Interviewer: The target is a bacterial polymerase beta nucleotidyltransferase domain-containing protein: MDIEEILKQAALIISNELEGTYRLFLFGSRAKDISSDRSDIDIGILSDTRITAKQLLTIQEKLEQIPTLLKIDVVDFNAVDDEFKKIALKDAKDIEI

The starting design is an 89-residue minibinder: NNALLAAAGGEDSEAGIEARAKVLVGRQMDKIMDIMKMLLPKVNDYPEVQELAKEMRAAIDDPKKTIDELLDILMDFSKQVFKVIKANQ

The two are predicted to dock like this:
């Protein structure tokens, strides 16, 4: 399964768990084009509404069921400091919903 | 992780959900540090950062910490590591 198919499935999973307005983006090594085929997939969520810890856990666990050997991590960017957010978003690539 | 789930009585209990949520906080900490290493590759060699990481890990392992408290502590952890990076760039 290639990265585009993984991201489409991830976006669908996240859309089924969140309500309201949010943005998804790829960050980390894959967003900076310094990754390998074995690199983690790092997905950030910027939501206008609070994401509960239970929602985030459900999303993470469902992402781990996508049939790939790659690790997929989700981060709630409203729960990280503004300096980390700025750095991660500098090279981030939007994931279309 | 599986060890936390076993100690908490399985996936579906409230204690099991809490244990899995704490594993998630730890994964977020690791991702923050991965980004910080892109800015300062030897950031983990600084004694200040080593102490901050120990404190964050201890907080994650503290059964008295709520998940909301851990998210606040993670935010502060990120701010403090970034201060070390700014001071050494």
């Amino acid at each position: 399964m290639d990265i585009e198919e993984i991201l489409k499935q991830a976006a669908l999973i996240i859309s089924n768990e969140l309500e309201g307005t949010y943005r998804l983006f790829l960050f980390g090594s894959r967003a900076k084009d310094i990754s390998s085929d074995r690199s983690d997939i790092d997905i950030g969520i910027l939501s206008d509404t609070r994401i509960t810890a239970k929602q985030l856990l459900t999303i993470q666990e469902k992402l781990e069921q996508i049939p790939t050997l790659l690790k997929i991590d989700v981060v709630d960017f409203n729960a990280v400091d503004d300096e980390f957010k700025k750095i991660a978003l500098k090279d981030a690539k939007d994931i279309e919903i | 992780n599986n060890a936390l789930l076993a100690a908490a009585g399985g996936e579906d209990s409230e204690a099991g959900i809490e244990a899995r949520a704490k594993v998630l906080v730890g994964r977020q900490m690791d991702k923050i540090m991965d980004i910080m290493k892109m800015l300062l590759p030897k950031v983990n060699d600084y004694p200040e950062v080593q102490e901050l990481a120990k404190e964050m890990r201890a907080a994650i392992d503290d059964p008295k910490k709520t998940i909301d408290e851990l998210l606040d502590i993670l935010m502060d952890f990120s701010k403090q590591v970034f201060k070390v990076i700014k001071a050494n760039q």

How does it sit?

Designer: Its second helix pairs Arg20, Arg27 and Lys31 with acidic target residues and lays hydrophobic side chains against target Leu56, Phe84 and Ile87. Its fourth helix reaches from target Arg50 and Ala53 to the Ala79 to Asp81 loop and beyond. All structures and binding effects here are computed predictions, not experimental measurements.

Interviewer: In the binder's fourth helix, Met75 rests on target Ala79, Val80 and Asp81. What does Met75 to Leu do?

Designer: The mutant ranks about level with the start. Leucine loses Ala79 but keeps the other two, which apparently suffices.

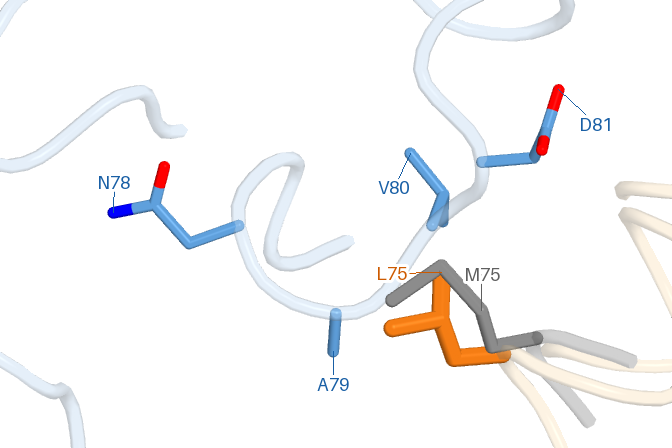
Met75 to Leu beside target Ala79, Val80 and Asp81, with the old side chain gray, the new one orange and target residues blue. In every panel, a dashed line is a polar contact in that particular model; only those that persist from model to model count as bonds in the text.

Interviewer: And Ile35 to Leu, where the second helix meets target Phe84 and Ile87?

Designer: Predicted affinity hardly moves. Leucine trades Ile87 for target Phe27, one hydrophobic partner for another.

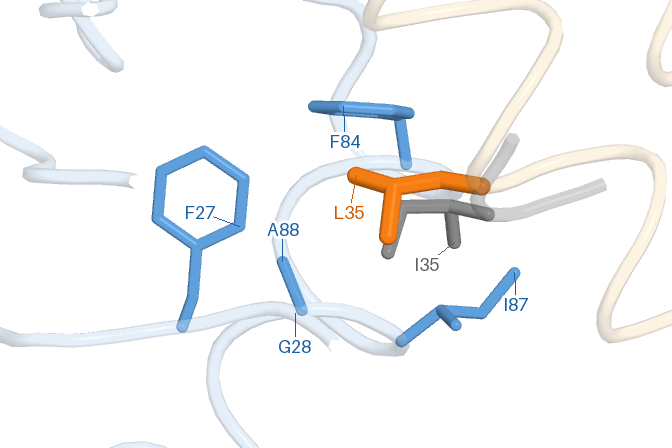
Ile35 to Leu near target Phe27, Phe84 and Ile87.

Interviewer: Binder Ser78 hydrogen-bonds to target Asp81. What about Ser78 to Ala?

Designer: It scores much the same. Alanine has no lasting target contact, so that bond seems dispensable here.

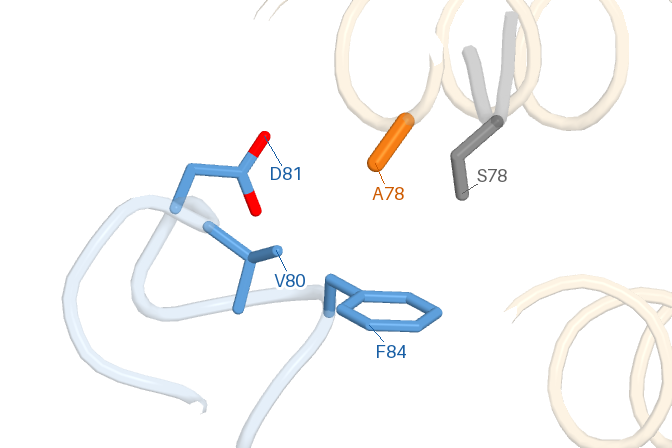
Ser78 to Ala near target Val80, Asp81 and Phe84.

Interviewer: Take Arg20 to Glu, Leu24 to Ile and Ser78 to Glu together. On the target, the arginine meets Leu57 and Glu61, the leucine Leu56 and Gln60, and the serine Asp81.

Designer: This mutant ranks far lower, and its placement is uncertain. Glutamates facing Glu61 and Asp81 could be repelled, but no single substitution can be blamed.

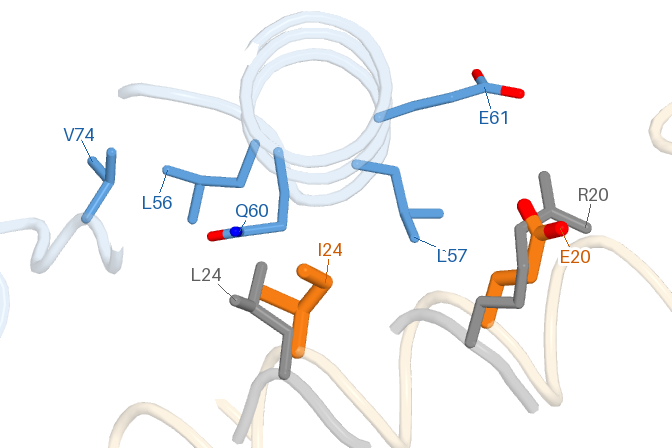
Arg20 to Glu and Leu24 to Ile near target Leu56, Leu57, Gln60 and Glu61.

Interviewer: What of Lys31 to His, Ile35 to Leu and Leu71 to Phe? The lysine forms salt bridges with target Asp40, Asp42 and Asp73, the isoleucine touches Phe84 and Ile87, and the leucine grazes Ala79.

Designer: Predicted binding is similar, so the start remains the parent sequence. Histidine gives up the bridges but hydrogen-bonds to Asp73. Leu35 meets target Phe27, Phe77 and Phe84, and Phe71 reaches target Ala53 and Leu56. Added packing may offset the lost charge pairing.

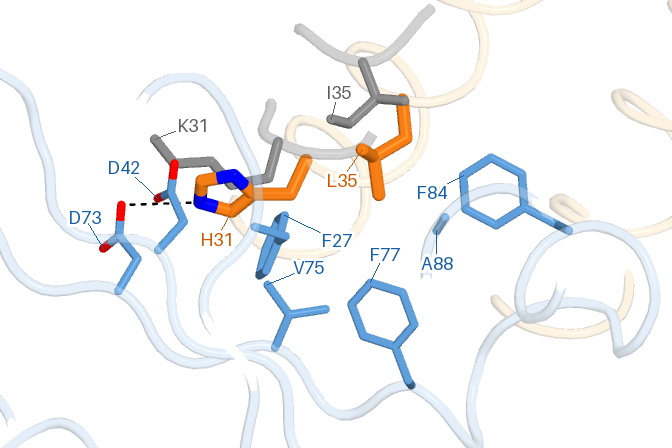
Lys31 to His and Ile35 to Leu near target Asp73, Phe27, Phe77 and Phe84.

Interviewer: Ile67, in the binder's fourth helix, lies against target Ala53. How does Ile67 to Ala fare?

Designer: It is predicted to bind far better and becomes the parent sequence. Alanine only brushes Ala53, while binder Ala21 now meets that residue and binder Gln28 gains a hydrogen bond to the backbone of target Asp76. A few other contacts go, but removing bulk plausibly lets the helices settle better.

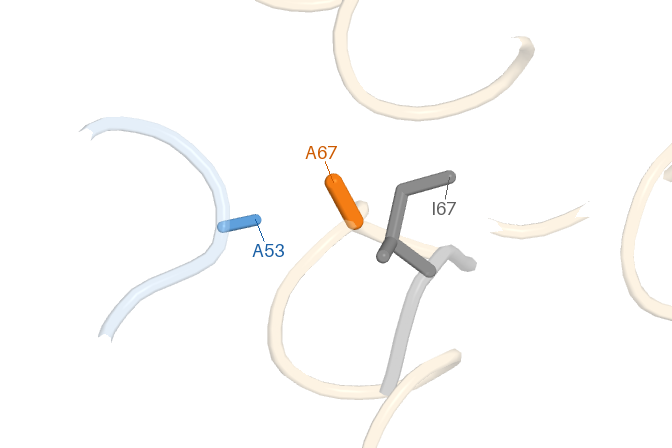
Ile67 to Ala beside target Ala53.

Interviewer: On that background, consider Leu39 to Tyr, Leu71 to Met and Met75 to Leu. Leu39 now touches target Phe84 and Ile87, Leu71 target Ala53, and Met75 target Ala79.

Designer: Predicted affinity increases, and all three are carried forward. Tyrosine keeps both partners, adds target Lys32 and Ala88, and hydrogen-bonds to Asp91. Met71 lies on target Asp76, and Leu75 on target Ala79 and Val80. A ring with a polar tip may suit a hydrophobic patch with a charged rim, though the credit belongs to the set.

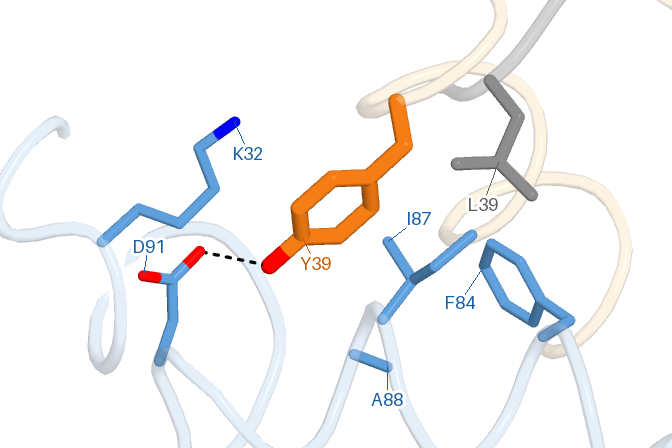
Leu39 to Tyr among target Lys32, Phe84, Ile87, Ala88 and Asp91.

Interviewer: Binder Gln28 touches target Leu56 and hydrogen-bonds to the strand backbone at Val74 and Asp76. What happens with Gln28 to Arg?

Designer: It scores far below the parent sequence. Arginine gains a salt bridge to target Asp73 and a hydrogen bond to Gln60, but loses the Asp76 bond, and neighboring binder residues lose some packing. It is probably too long for this site.

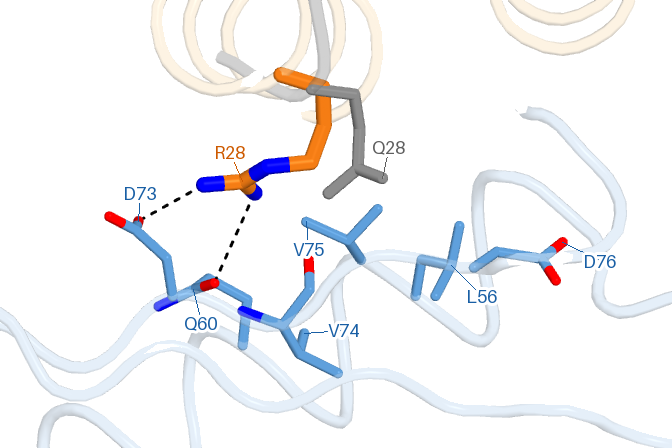
Gln28 to Arg near target Gln60, Asp73, Val74 and Asp76.

Interviewer: Suppose Gln28 to Arg comes with Ala21 to Asp and Met38 to Gln. The alanine skims target Ala53 and Leu57, and the methionine covers target Gly28, Ser29 and Lys32.

Designer: That is a far poorer predicted binder, with no reliable pose from which to read contacts. The arginine may again contribute, as might a charge beside nonpolar residues.

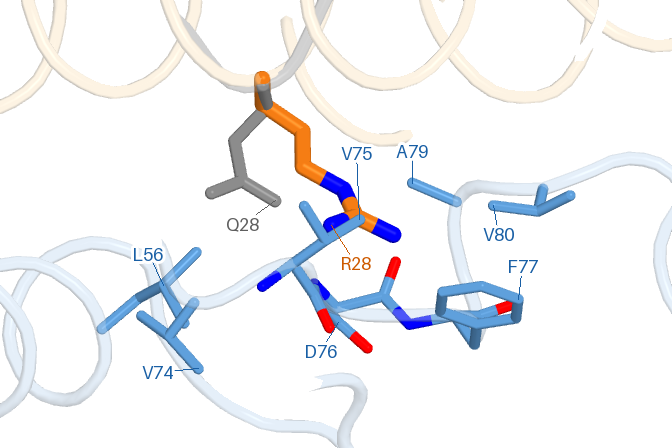
Gln28 to Arg, overlaid on the parent sequence's pose, near target Leu56, Val74 and Asp76.

Interviewer: And Ile17 to Val, where the second helix touches target Lys54?

Designer: The rank is essentially unchanged. Valine only grazes target Lys54 and Leu57, suggesting this contact matters little.

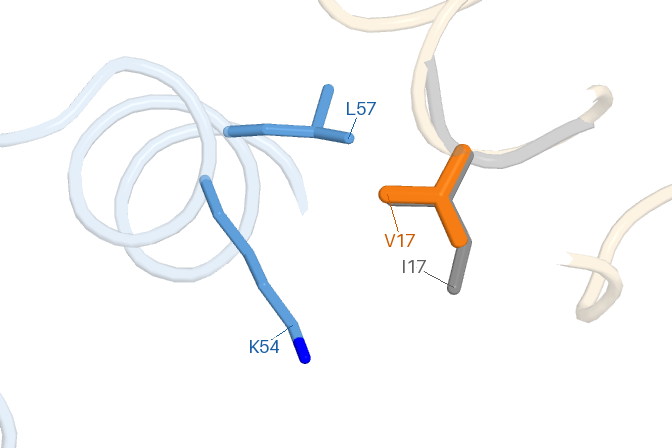
Ile17 to Val near target Lys54 and Leu57.

Interviewer: Binder Leu75 sits on target Ala79 and Val80. What does Leu75 to His give?

Designer: A comparable score. Histidine keeps only Ala79, so this position appears tolerant.

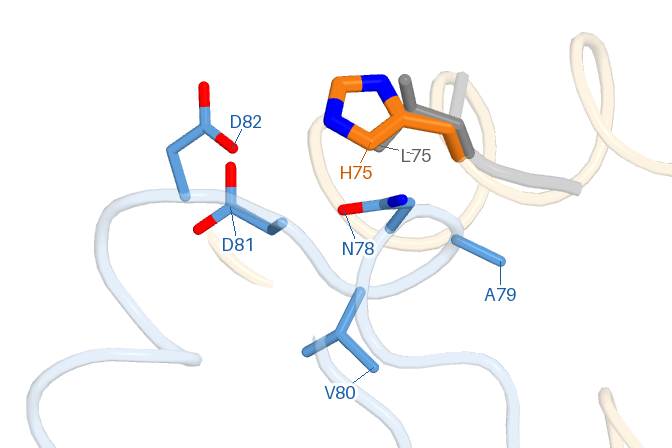
Leu75 to His beside target Ala79, Val80 and Asp81.

Interviewer: Its neighbor Leu74 also rests on target Ala79. What about Leu74 to Ile?

Designer: Predicted affinity decreases. Isoleucine scarcely reaches Ala79, and binder Ser78 loses its hydrogen bond to that residue's backbone. Branching nearer the helix may unsettle the fit along the loop.

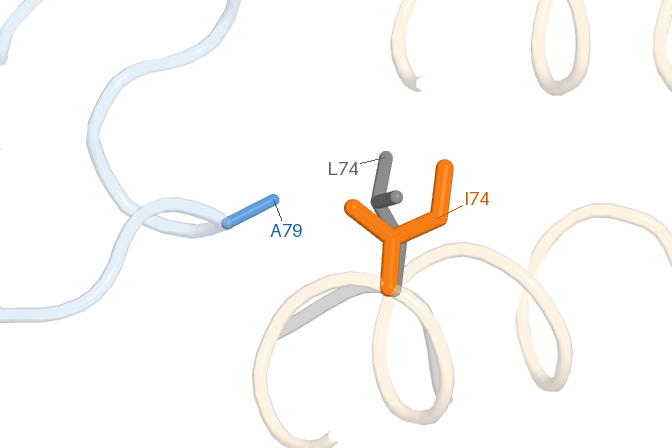
Leu74 to Ile beside target Ala79.

Interviewer: Back at the glutamine that bonds to target Val74 and Asp76, how does Gln28 to Ile do?

Designer: It is predicted to bind worse. Isoleucine makes only glancing contact with target Leu56, Val74 and Val75, and its side chain cannot hydrogen-bond, which likely explains the drop.

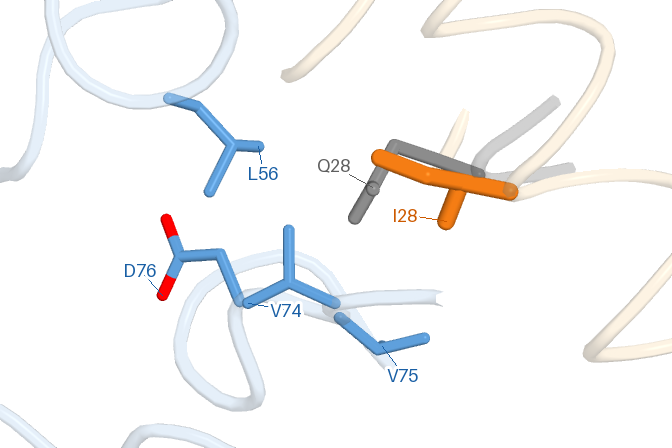
Gln28 to Ile near target Leu56, Val74, Val75 and Asp76.

Interviewer: And Gln28 to Asn, facing the same strand?

Designer: It ranks alongside the parent sequence. Asparagine touches target Val75 instead of Leu56 and keeps both backbone bonds, which suggests that the pair is what counts.

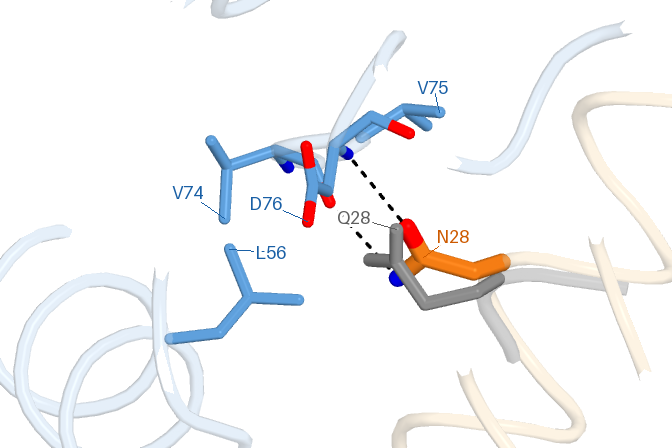
Gln28 to Asn near target Leu56, Val74, Val75 and Asp76.

Interviewer: What if Gln28 to Asn is joined by Asn1 to Ser and Val49 to Thr, at loop and third-helix positions without stable target contacts?

Designer: Again there is no appreciable change. Both backbone bonds persist, and neither Ser1 nor Thr49 engages the target.

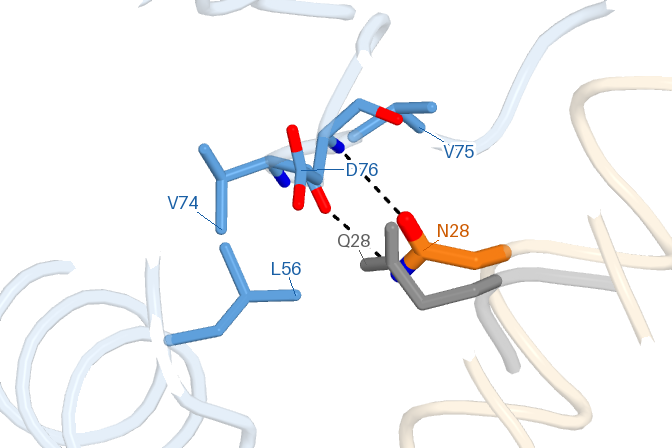
Gln28 to Asn in the combined mutant, near target Val74 and Asp76.

Interviewer: Binder Asp68 hydrogen-bonds through its backbone to target Arg50, and also bonds to the backbone of target Ala53. What follows from Asp68 to Arg?

Designer: The mutant ranks far lower. Both bonds vanish and a positive charge lands near Arg50, so repulsion probably compounds the loss.

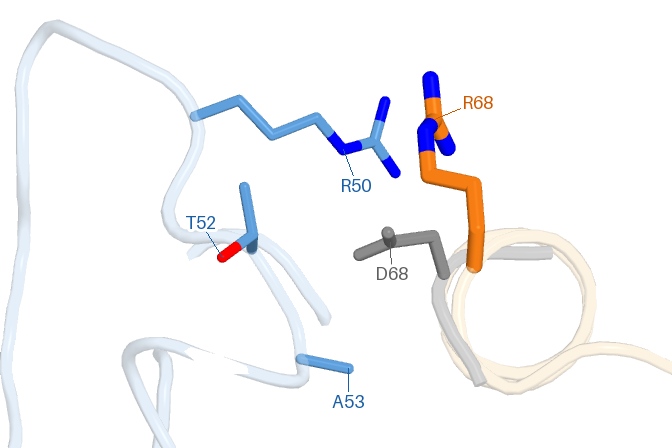
Asp68 to Arg near target Arg50, Thr52 and Ala53.

Interviewer: Which design comes out best overall?

Designer: The one carrying Ile67 to Ala, Leu39 to Tyr, Leu71 to Met and Met75 to Leu. It scores far above the start, with a confidently predicted interface: NNALLAAAGGEDSEAGIEARAKVLVGRQMDKIMDIMKMYLPKVNDYPEVQELAKEMRAAIDDPKKTADELMDILLDFSKQVFKVIKANQ

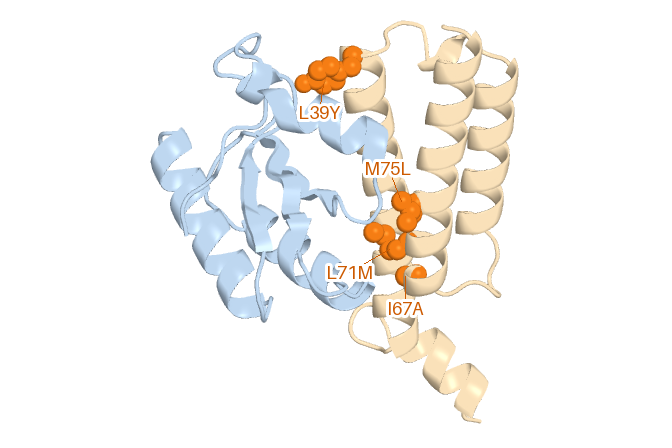
The final complex, with the target pale blue, the binder pale orange and side chains that differ from the start as orange spheres.

Interviewer: So what does this target want from a binder?

Designer: On the second helix, the predictions favor an amide at position 28, glutamine or asparagine, bonding to the backbone of target Val74 and Asp76. Positive residues at 20, 27 and 31 face the target's acids, although histidine at 31 is tolerated in one combination. Hydrophobic residues at 24 and 35 cover target Leu56 and Phe84, and tyrosine at 39 is favored in company with Met71 and Leu75.

On the fourth helix, they favor a small alanine at 67, aspartate at 68 beside target Arg50, and leucine at 74, with more freedom at 75. They disfavor isoleucine at 28, 67 or 74 and arginine at 28 or 68. Acids at 20, 21 and 78 also look risky, though that evidence comes only from combined substitutions.